# Side-chain swaps in a minibinder for an actinomycete VOC family protein

Target, a VOC family protein from Actinomycetes: MMTVSVRYIVDDARVAAAFYRDHLGFRVRMEAGAGFAMLDRDDLRLLLNAPGAGGAGQGDGRRPPEPGGWNRIQLEVDDVAAARARLAEAGVELRSPVLHGNAGSQVLVADPSGNLVELFERATT

Starting minibinder: GVYVGLGAKLGLDFDPEMAFLVLEKPLKAVPPEEYREQFRQFKEAVKNDDEKRLEELAKEFGYNKKQLAAMYFLLKNYPDTKLVVAN

Every structure and binding effect described here came from computational prediction, and none was measured.

## Round 1: position 82

With isoleucine in place of the binder's Lys82, predicted binding was unchanged. Neither version settled into a reliable pose on the target, so a hydrophobic side chain at this strand position was not enough by itself. The starting design remained the parent sequence.

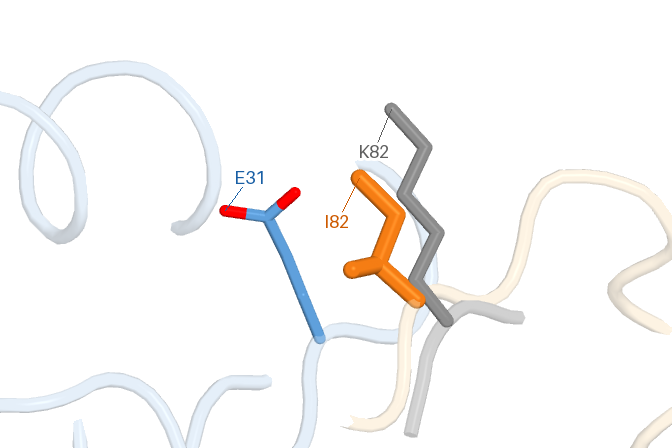
Isoleucine in place of Lys82 with target Glu31, showing the old side chain in gray, the new in orange and the target in blue. In every panel, a dashed line is a polar contact in that particular model; a bond that most other predictions lack is treated as absent in the text.

## Round 2: positions 21, 28, 74 and 82

The binder received valine in place of Leu21, glutamine in place of Lys28, glutamate in place of Leu74 and aspartate in place of Lys82. It was a poorer predicted binder and was dropped. Its placement was as uncertain as the parent's, leaving no contacts to explain the loss.

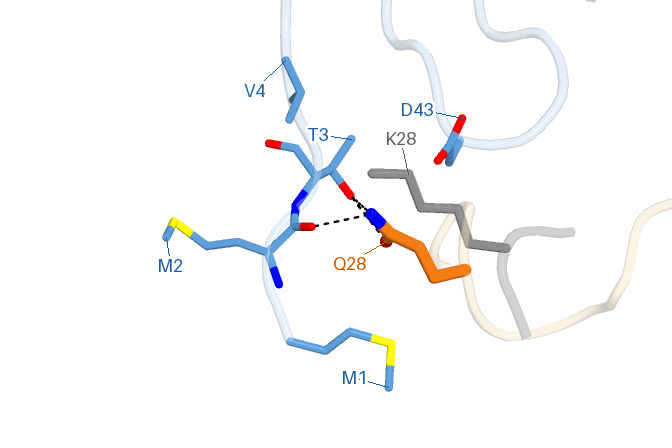
Glutamine in place of Lys28, with the old binder laid onto the new pose and target Met1 to Val4 and Asp43 drawn.

## Round 3: positions 13, 78, 82 and 84

Asparagine in place of Asp13, tryptophan in place of Tyr78, isoleucine in place of Lys82 and tyrosine in place of Val84 brought a predicted gain, and all entered the parent sequence.

A well-defined complex now appeared. The binder's strand paired with a target strand through backbone hydrogen bonds, Ile82 to target Glu31 and Tyr84 to target Arg29. Tyr84 also lay against the target's Val28, Arg29 and Glu31 and hydrogen-bonded to that glutamate. In the binder's loops, Trp78 rested on target Ala32 and Ala53, while Asn13 grazed target Gly55. Backbone pairing is open to most residues, so the new aromatic side chains may have supplied the packing that fixed its register.

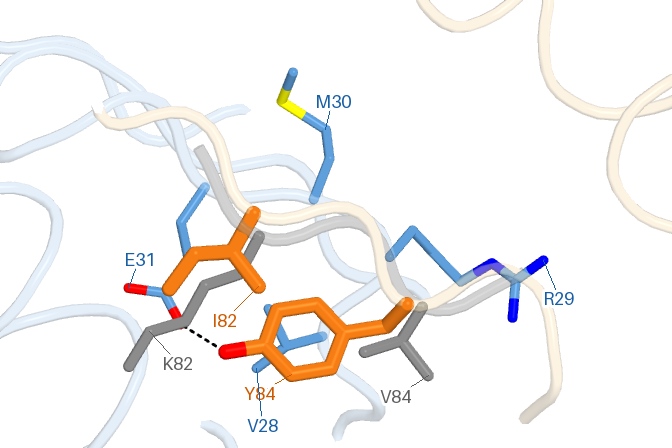
Tyrosine in place of Val84 and isoleucine in place of Lys82, with target Val28, Arg29, Met30 and Glu31.

## Round 4: positions 78, 82 and 84

Restoring tyrosine in place of Trp78, lysine in place of Ile82 and valine in place of Tyr84 was predicted to diminish binding. The defined pose disappeared, and with it the strand pairing and the tryptophan's packing. This discarded variant differed from the start only by Asn13, so that swap could not establish the interface alone.

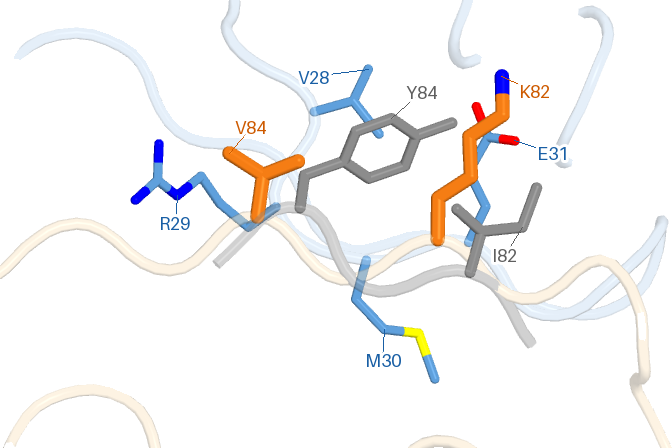
Valine in place of Tyr84 and lysine in place of Ile82, with target Val28 to Glu31.

## Round 5: position 87

Glutamate in place of Asn87, the binder's last residue, left predicted binding about the same. The asparagine had made no lasting contact, and the glutamate only brushed target Arg27 and Arg29. Meanwhile, a salt bridge between binder Glu24 and target Arg29 was lost. An acid at a presumably mobile chain end offered no net benefit, and the parent sequence stood.

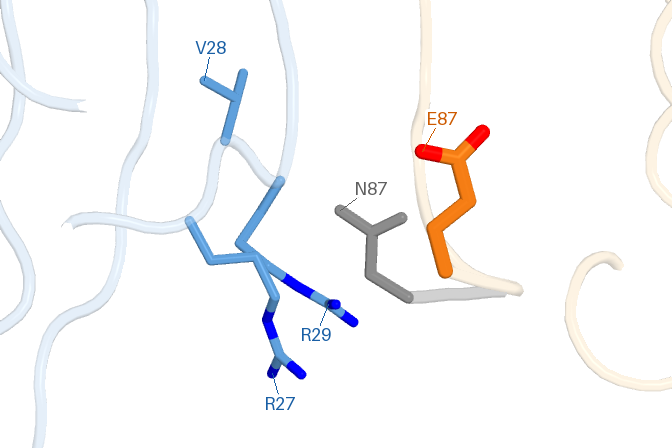
Glutamate in place of Asn87, with target Arg27, Val28 and Arg29.

## Round 6: position 84

Leucine in place of Tyr84 caused a large predicted loss and was rejected. This single swap left the binder without a dependable pose. Leucine is hydrophobic and has the same backbone groups, but it lacks the flat ring and the hydroxyl. Tyrosine's ability to lie across target Val28, Arg29 and Glu31 while offering a polar tip probably helped anchor the paired strands.

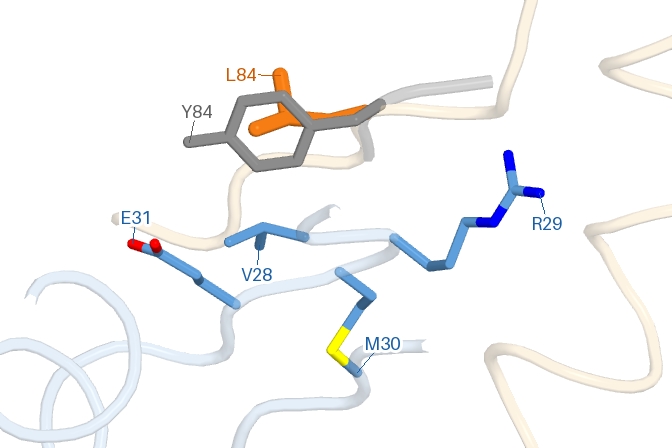
Leucine in place of Tyr84, with target Val28 to Glu31.

## Round 7: positions 16, 17 and 21

Serine in place of Pro16, threonine in place of Glu17 and threonine in place of Leu21 were predicted to destabilize the complex severely. In the parent sequence, which was retained, these residues sat on the binder's second helix. Pro16 and Glu17 pressed against target Phe36, Glu17 formed a salt bridge with target Arg7, and Leu21 just reached target Arg45. The variant had no reliable pose, plausibly because its small polar side chains gave up both nonpolar surface and a complementary charge.

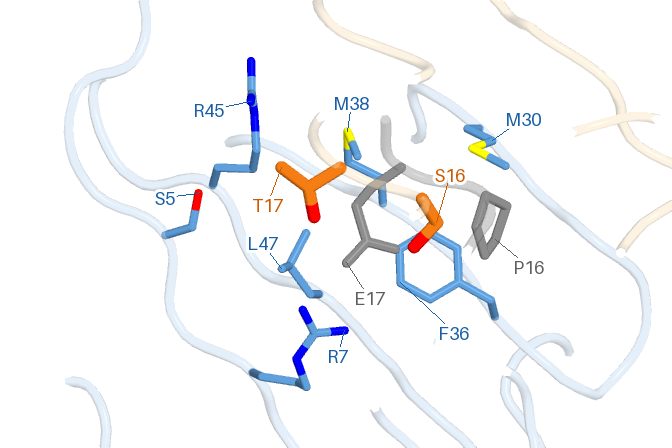
Threonine in place of Glu17 and serine in place of Pro16, with target residues including Arg7, Met30 and Phe36.

## Round 8: positions 7, 21 and 35

Predicted binding was improved by alanine in place of Gly7, tyrosine in place of Leu21 and phenylalanine in place of Tyr35, and the variant became the parent sequence.

Where leucine had only skimmed target Arg45, Tyr21 lay against target Met38, whose flexible, sulfur-bearing side chain suits an aromatic partner. Binder Leu74 also came to rest on target Met30. Target Arg29 lost its salt bridge with binder Glu24 but was relieved of the nearby positive charge of binder Lys28. Ala7 and Phe35 made no steady target contact, though they may have steadied their helices, so the gain could not be assigned to Tyr21 alone.

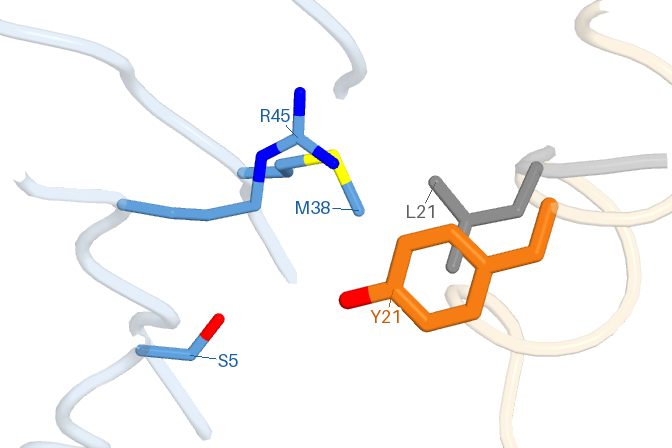
Tyrosine in place of Leu21, with target Ser5, Met38 and Arg45.

## Round 9: positions 24, 74, 82 and 84

Glycine in place of Glu24, phenylalanine in place of Leu74, glutamate in place of Ile82 and lysine in place of Tyr84 made a much poorer predicted binder, which was set aside. No clear pose survived. Losing the Tyr84 ring could have sufficed, judging from round 6. In addition, Glu82 may have been repelled by target Glu31, Phe74 may have crowded target Met30, and glycine may have loosened the second helix.

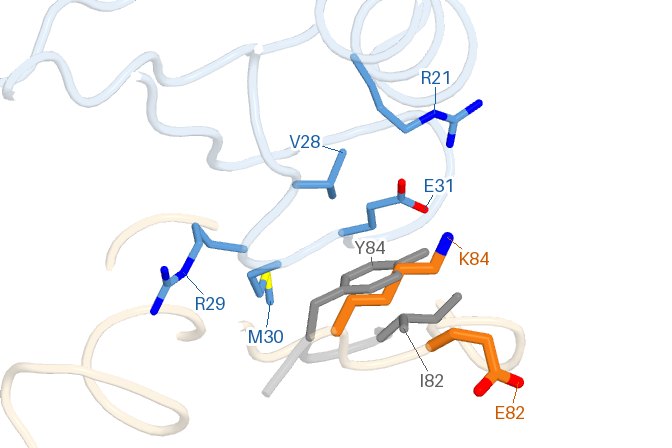
Lysine in place of Tyr84 and glutamate in place of Ile82, with target Arg21 and Val28 to Glu31.

## Round 10: position 85

Proline in place of Val85 was predicted to boost binding and was carried forward. The valine had no persistent target contact, and the proline touched target Arg29 only lightly. Next to it, binder Tyr84 gained a backbone hydrogen bond to that arginine and lost its hydrogen bond to target Glu31. Because proline restricts backbone rotation, it may have held the loop just beyond the strand in a shape suited to binding.

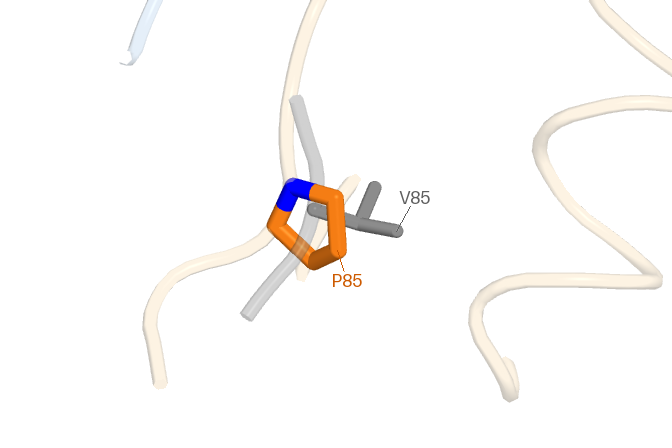
Proline in place of Val85, with no target residue close enough to be drawn.

## Round 11: positions 20, 24, 80 and 86

A large predicted loss followed from methionine in place of Phe20, methionine in place of Glu24, asparagine in place of Asp80 and threonine in place of Ala86. The pose became uncertain, and the parent sequence was kept. Phe20 had nestled against target Arg29, Met30 and Mets38's side of the sheet, whereas the other replaced residues made only glancing contacts. Exchanging its rigid ring for a flexible chain was a likely cause, although removing acids near target Arg14 and Arg29 may also have mattered.

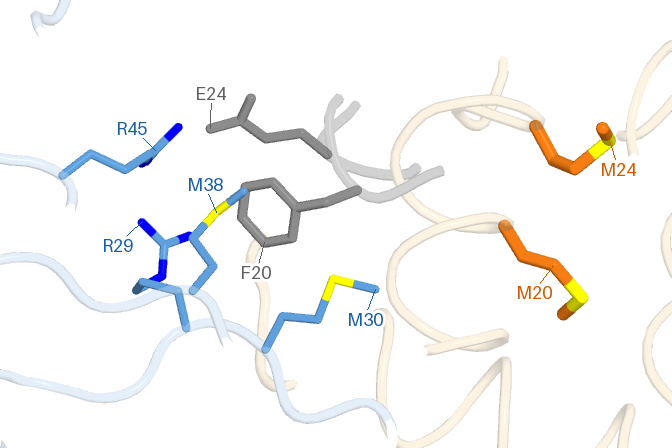
Methionines in place of Phe20 and Glu24, with the variant laid onto the earlier pose and target Arg29, Met30, Met38 and Arg45 drawn.

## Round 12: positions 12, 20 and 78

With isoleucine in place of Leu12, tryptophan in place of Phe20 and phenylalanine in place of Trp78, predicted binding was sharply reduced, and the swaps were abandoned.

Trp20 still met target Met30 and Met38 but no longer Arg29. Phe78 kept the contact with target Ala32, and position 12 stayed off the interface. Elsewhere, binder Asp15 lost its hydrogen bond to the backbone of target Ala56, and Tyr84 lost its packing against target Glu31, despite a new salt bridge from binder Glu24 to target Arg45. The bulkier ring at position 20 may have nudged the binder out of its fit.

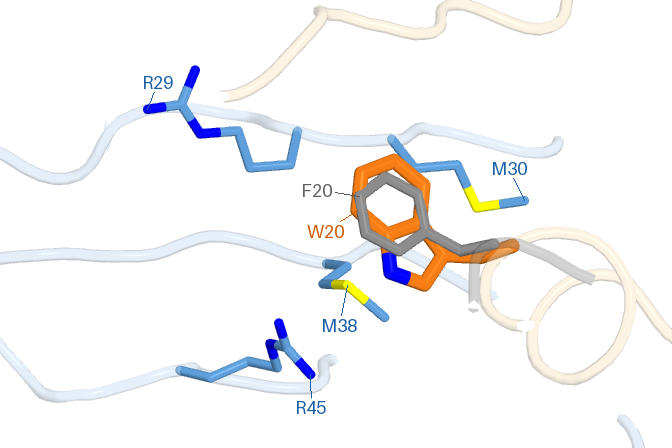
Tryptophan in place of Phe20, with target Arg29, Met30, Met38 and Arg45.

## Round 13: positions 80, 83 and 84

Arginine in place of Asp80, glutamate in place of Leu83 and isoleucine in place of Tyr84 were predicted to destabilize the complex greatly and were not kept. The binder could no longer be placed with confidence. Each swap had a plausible cost: Arg80 brought a like charge toward target Arg14, Glu83 put an acid where leucine had covered target Met30, and Ile84 lacked the aromatic ring.

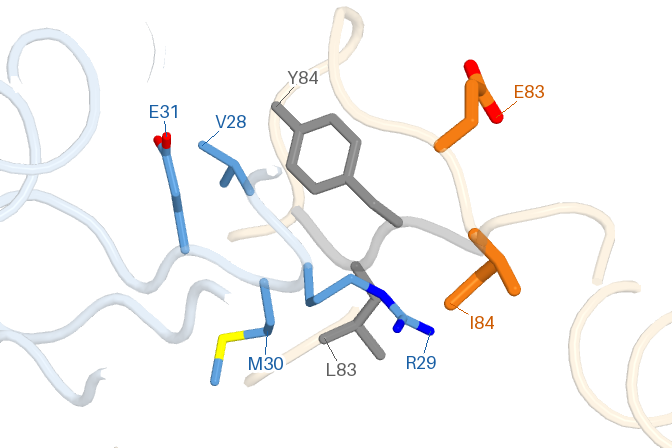
Isoleucine in place of Tyr84 and glutamate in place of Leu83, with target Val28 to Glu31.

## Round 14: positions 78, 84 and 85

The variant with tyrosine in place of Trp78, valine in place of Tyr84 and valine in place of Pro85 was a far poorer predicted binder, so the parent sequence stayed. Tyr78 still lay on target Ala32, and Val84 still paired its backbone with target Arg29. The short valine, however, packed only against target Val28, no longer spanning Arg29 and Glu31, and position 85 lost its light contact. Strand pairing apparently needed support from the side chains around it.

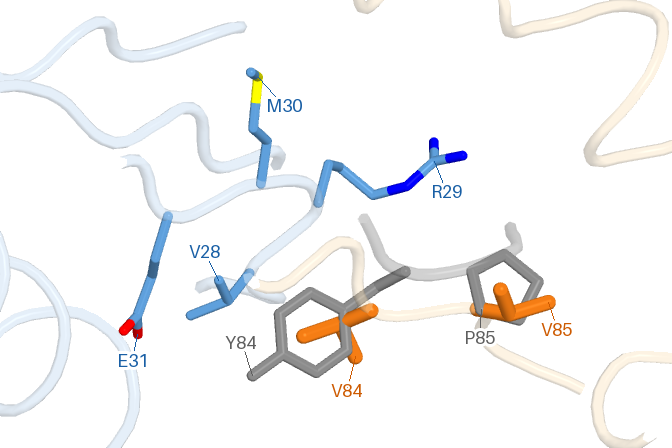
Valines in place of Tyr84 and Pro85, with target Val28 to Glu31.

## Round 15: positions 13, 15 and 87

Leucine in place of Asn13, isoleucine in place of Asp15 and glutamate in place of Asn87 produced a predicted loss and were discarded.

Asp15 had hydrogen-bonded to the backbone of target Gly55 and Ala56, at the start of a helix where exposed amide groups can welcome a carboxylate. Isoleucine could not do this and merely grazed target Arg7. Leu13 lost touch with target Gly54 and Gly55, while position 87 stayed near target Arg27. New contacts, including a backbone hydrogen bond from binder Phe14 to target Gly55 and packing of binder Glu17 on target Leu47, evidently did not compensate.

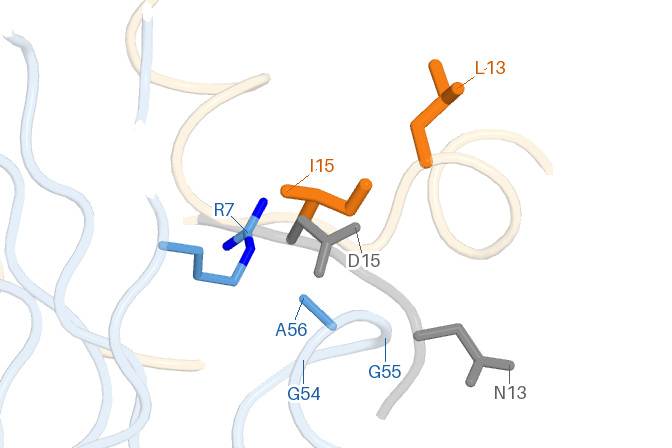
Isoleucine in place of Asp15 and leucine in place of Asn13, with target Arg7, Gly54, Gly55 and Ala56.

## Round 16: positions 21, 82 and 84

Phenylalanine in place of Tyr21, valine in place of Ile82 and phenylalanine in place of Tyr84 were predicted to diminish binding greatly, and the parent sequence was retained. The contacts explained little of this. The strands stayed paired, Phe84 covered the same target residues, and Phe21 added target Arg45 to its contact with Met38. Only the additional backbone hydrogen bond from position 84 to target Arg29 vanished. The tyrosine hydroxyls or the bulk of isoleucine may have mattered, but their effects were not separated.

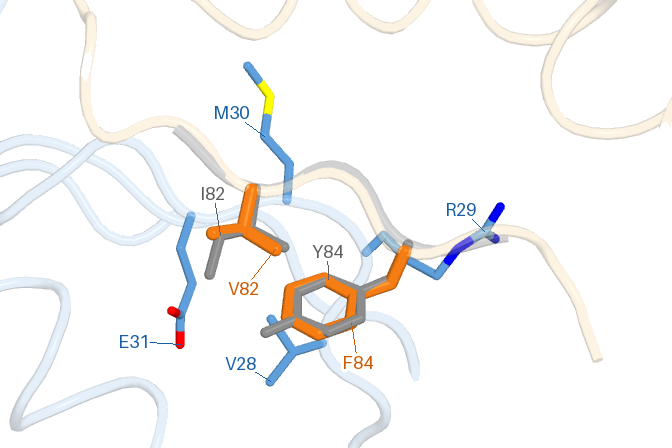
Phenylalanine in place of Tyr84 and valine in place of Ile82, with target Val28 to Glu31.

## Round 17: positions 5, 27 and 86

Glutamate in place of Gly5, methionine in place of Leu27 and glutamate in place of Ala86 gave a better predicted binder, and all were adopted.

None of the new residues held a steady target contact, and the light touches of Leu27 and Ala86 on the target's arginines were gone. Instead, binder Asp80 formed a salt bridge with target Arg14, and binder Asn87 hydrogen-bonded to the backbone of target Val28. Tyr84 regained its hydrogen bond to target Glu31 while giving up the additional one to Arg29. The benefit seemed indirect, perhaps from a firmer first helix or from added negative charge facing an arginine-rich surface.

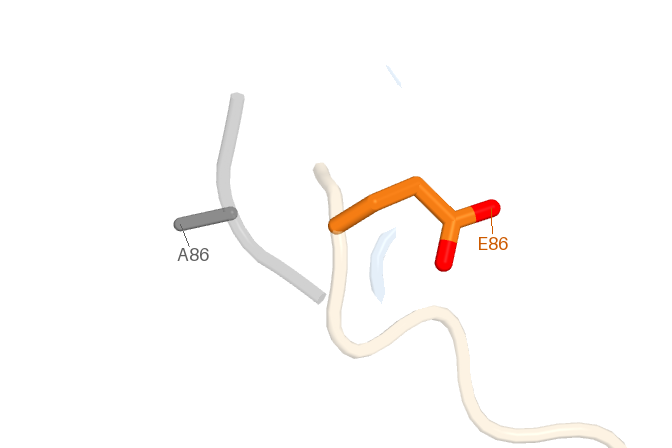
Glutamate in place of Ala86, with the old binder laid onto the new pose and no target residue close enough to be drawn.

## The resulting design

The round 17 design was the best overall, a far better predicted binder than the start and one with a confidently modelled interface.

Its sequence: GVYVELAAKLGLNFDPEMAFYVLEKPMKAVPPEEFREQFRQFKEAVKNDDEKRLEELAKEFGYNKKQLAAMYFLLKNWPDTILYPEN

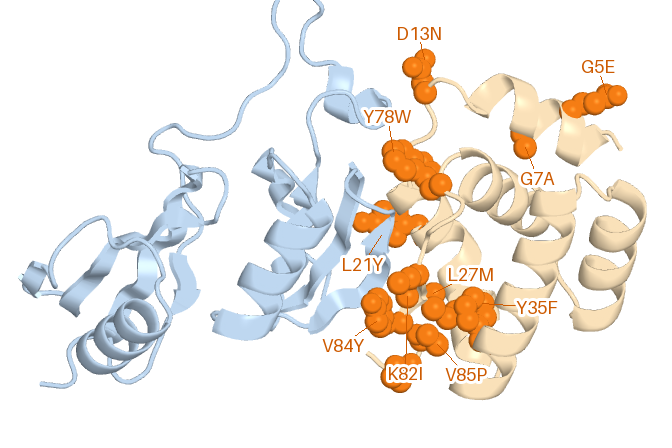
The whole final complex, with the target in pale blue, the binder in pale orange and side chains that differ from the start as orange spheres.

## What the predictions favored for this target

The predictions favored a binder strand paired with the target's Arg29 to Glu31 stretch through positions 82 and 84. Tyrosine at 84 was the best-supported side-chain requirement, since leucine alone undid the pose and every variant lacking the tyrosine after round 3 fared worse. Proline at 85 also helped as a single swap.

Around that strand, the favored designs covered the target's nonpolar surface: Pro16, Phe20, Leu74 and Leu83 on target Met30, Phe20 and Tyr21 on target Met38, Pro16 and Glu17 on target Phe36, and Trp78 on target Ala32 and Ala53. Acids served where they had specific partners, with binder Glu17 at target Arg7, Asp80 at target Arg14, and Asp15 at the backbone of target Gly55 and Ala56. These preferences rested on contacts and combined swaps, so they were less certain individually.

The changes to avoid, by the same predictions, were replacing Tyr84, resizing Phe20 or Trp78, putting small polar or charged groups on the nonpolar patch, and removing the paired acids. An extra acid at the chain's very end brought no predicted gain.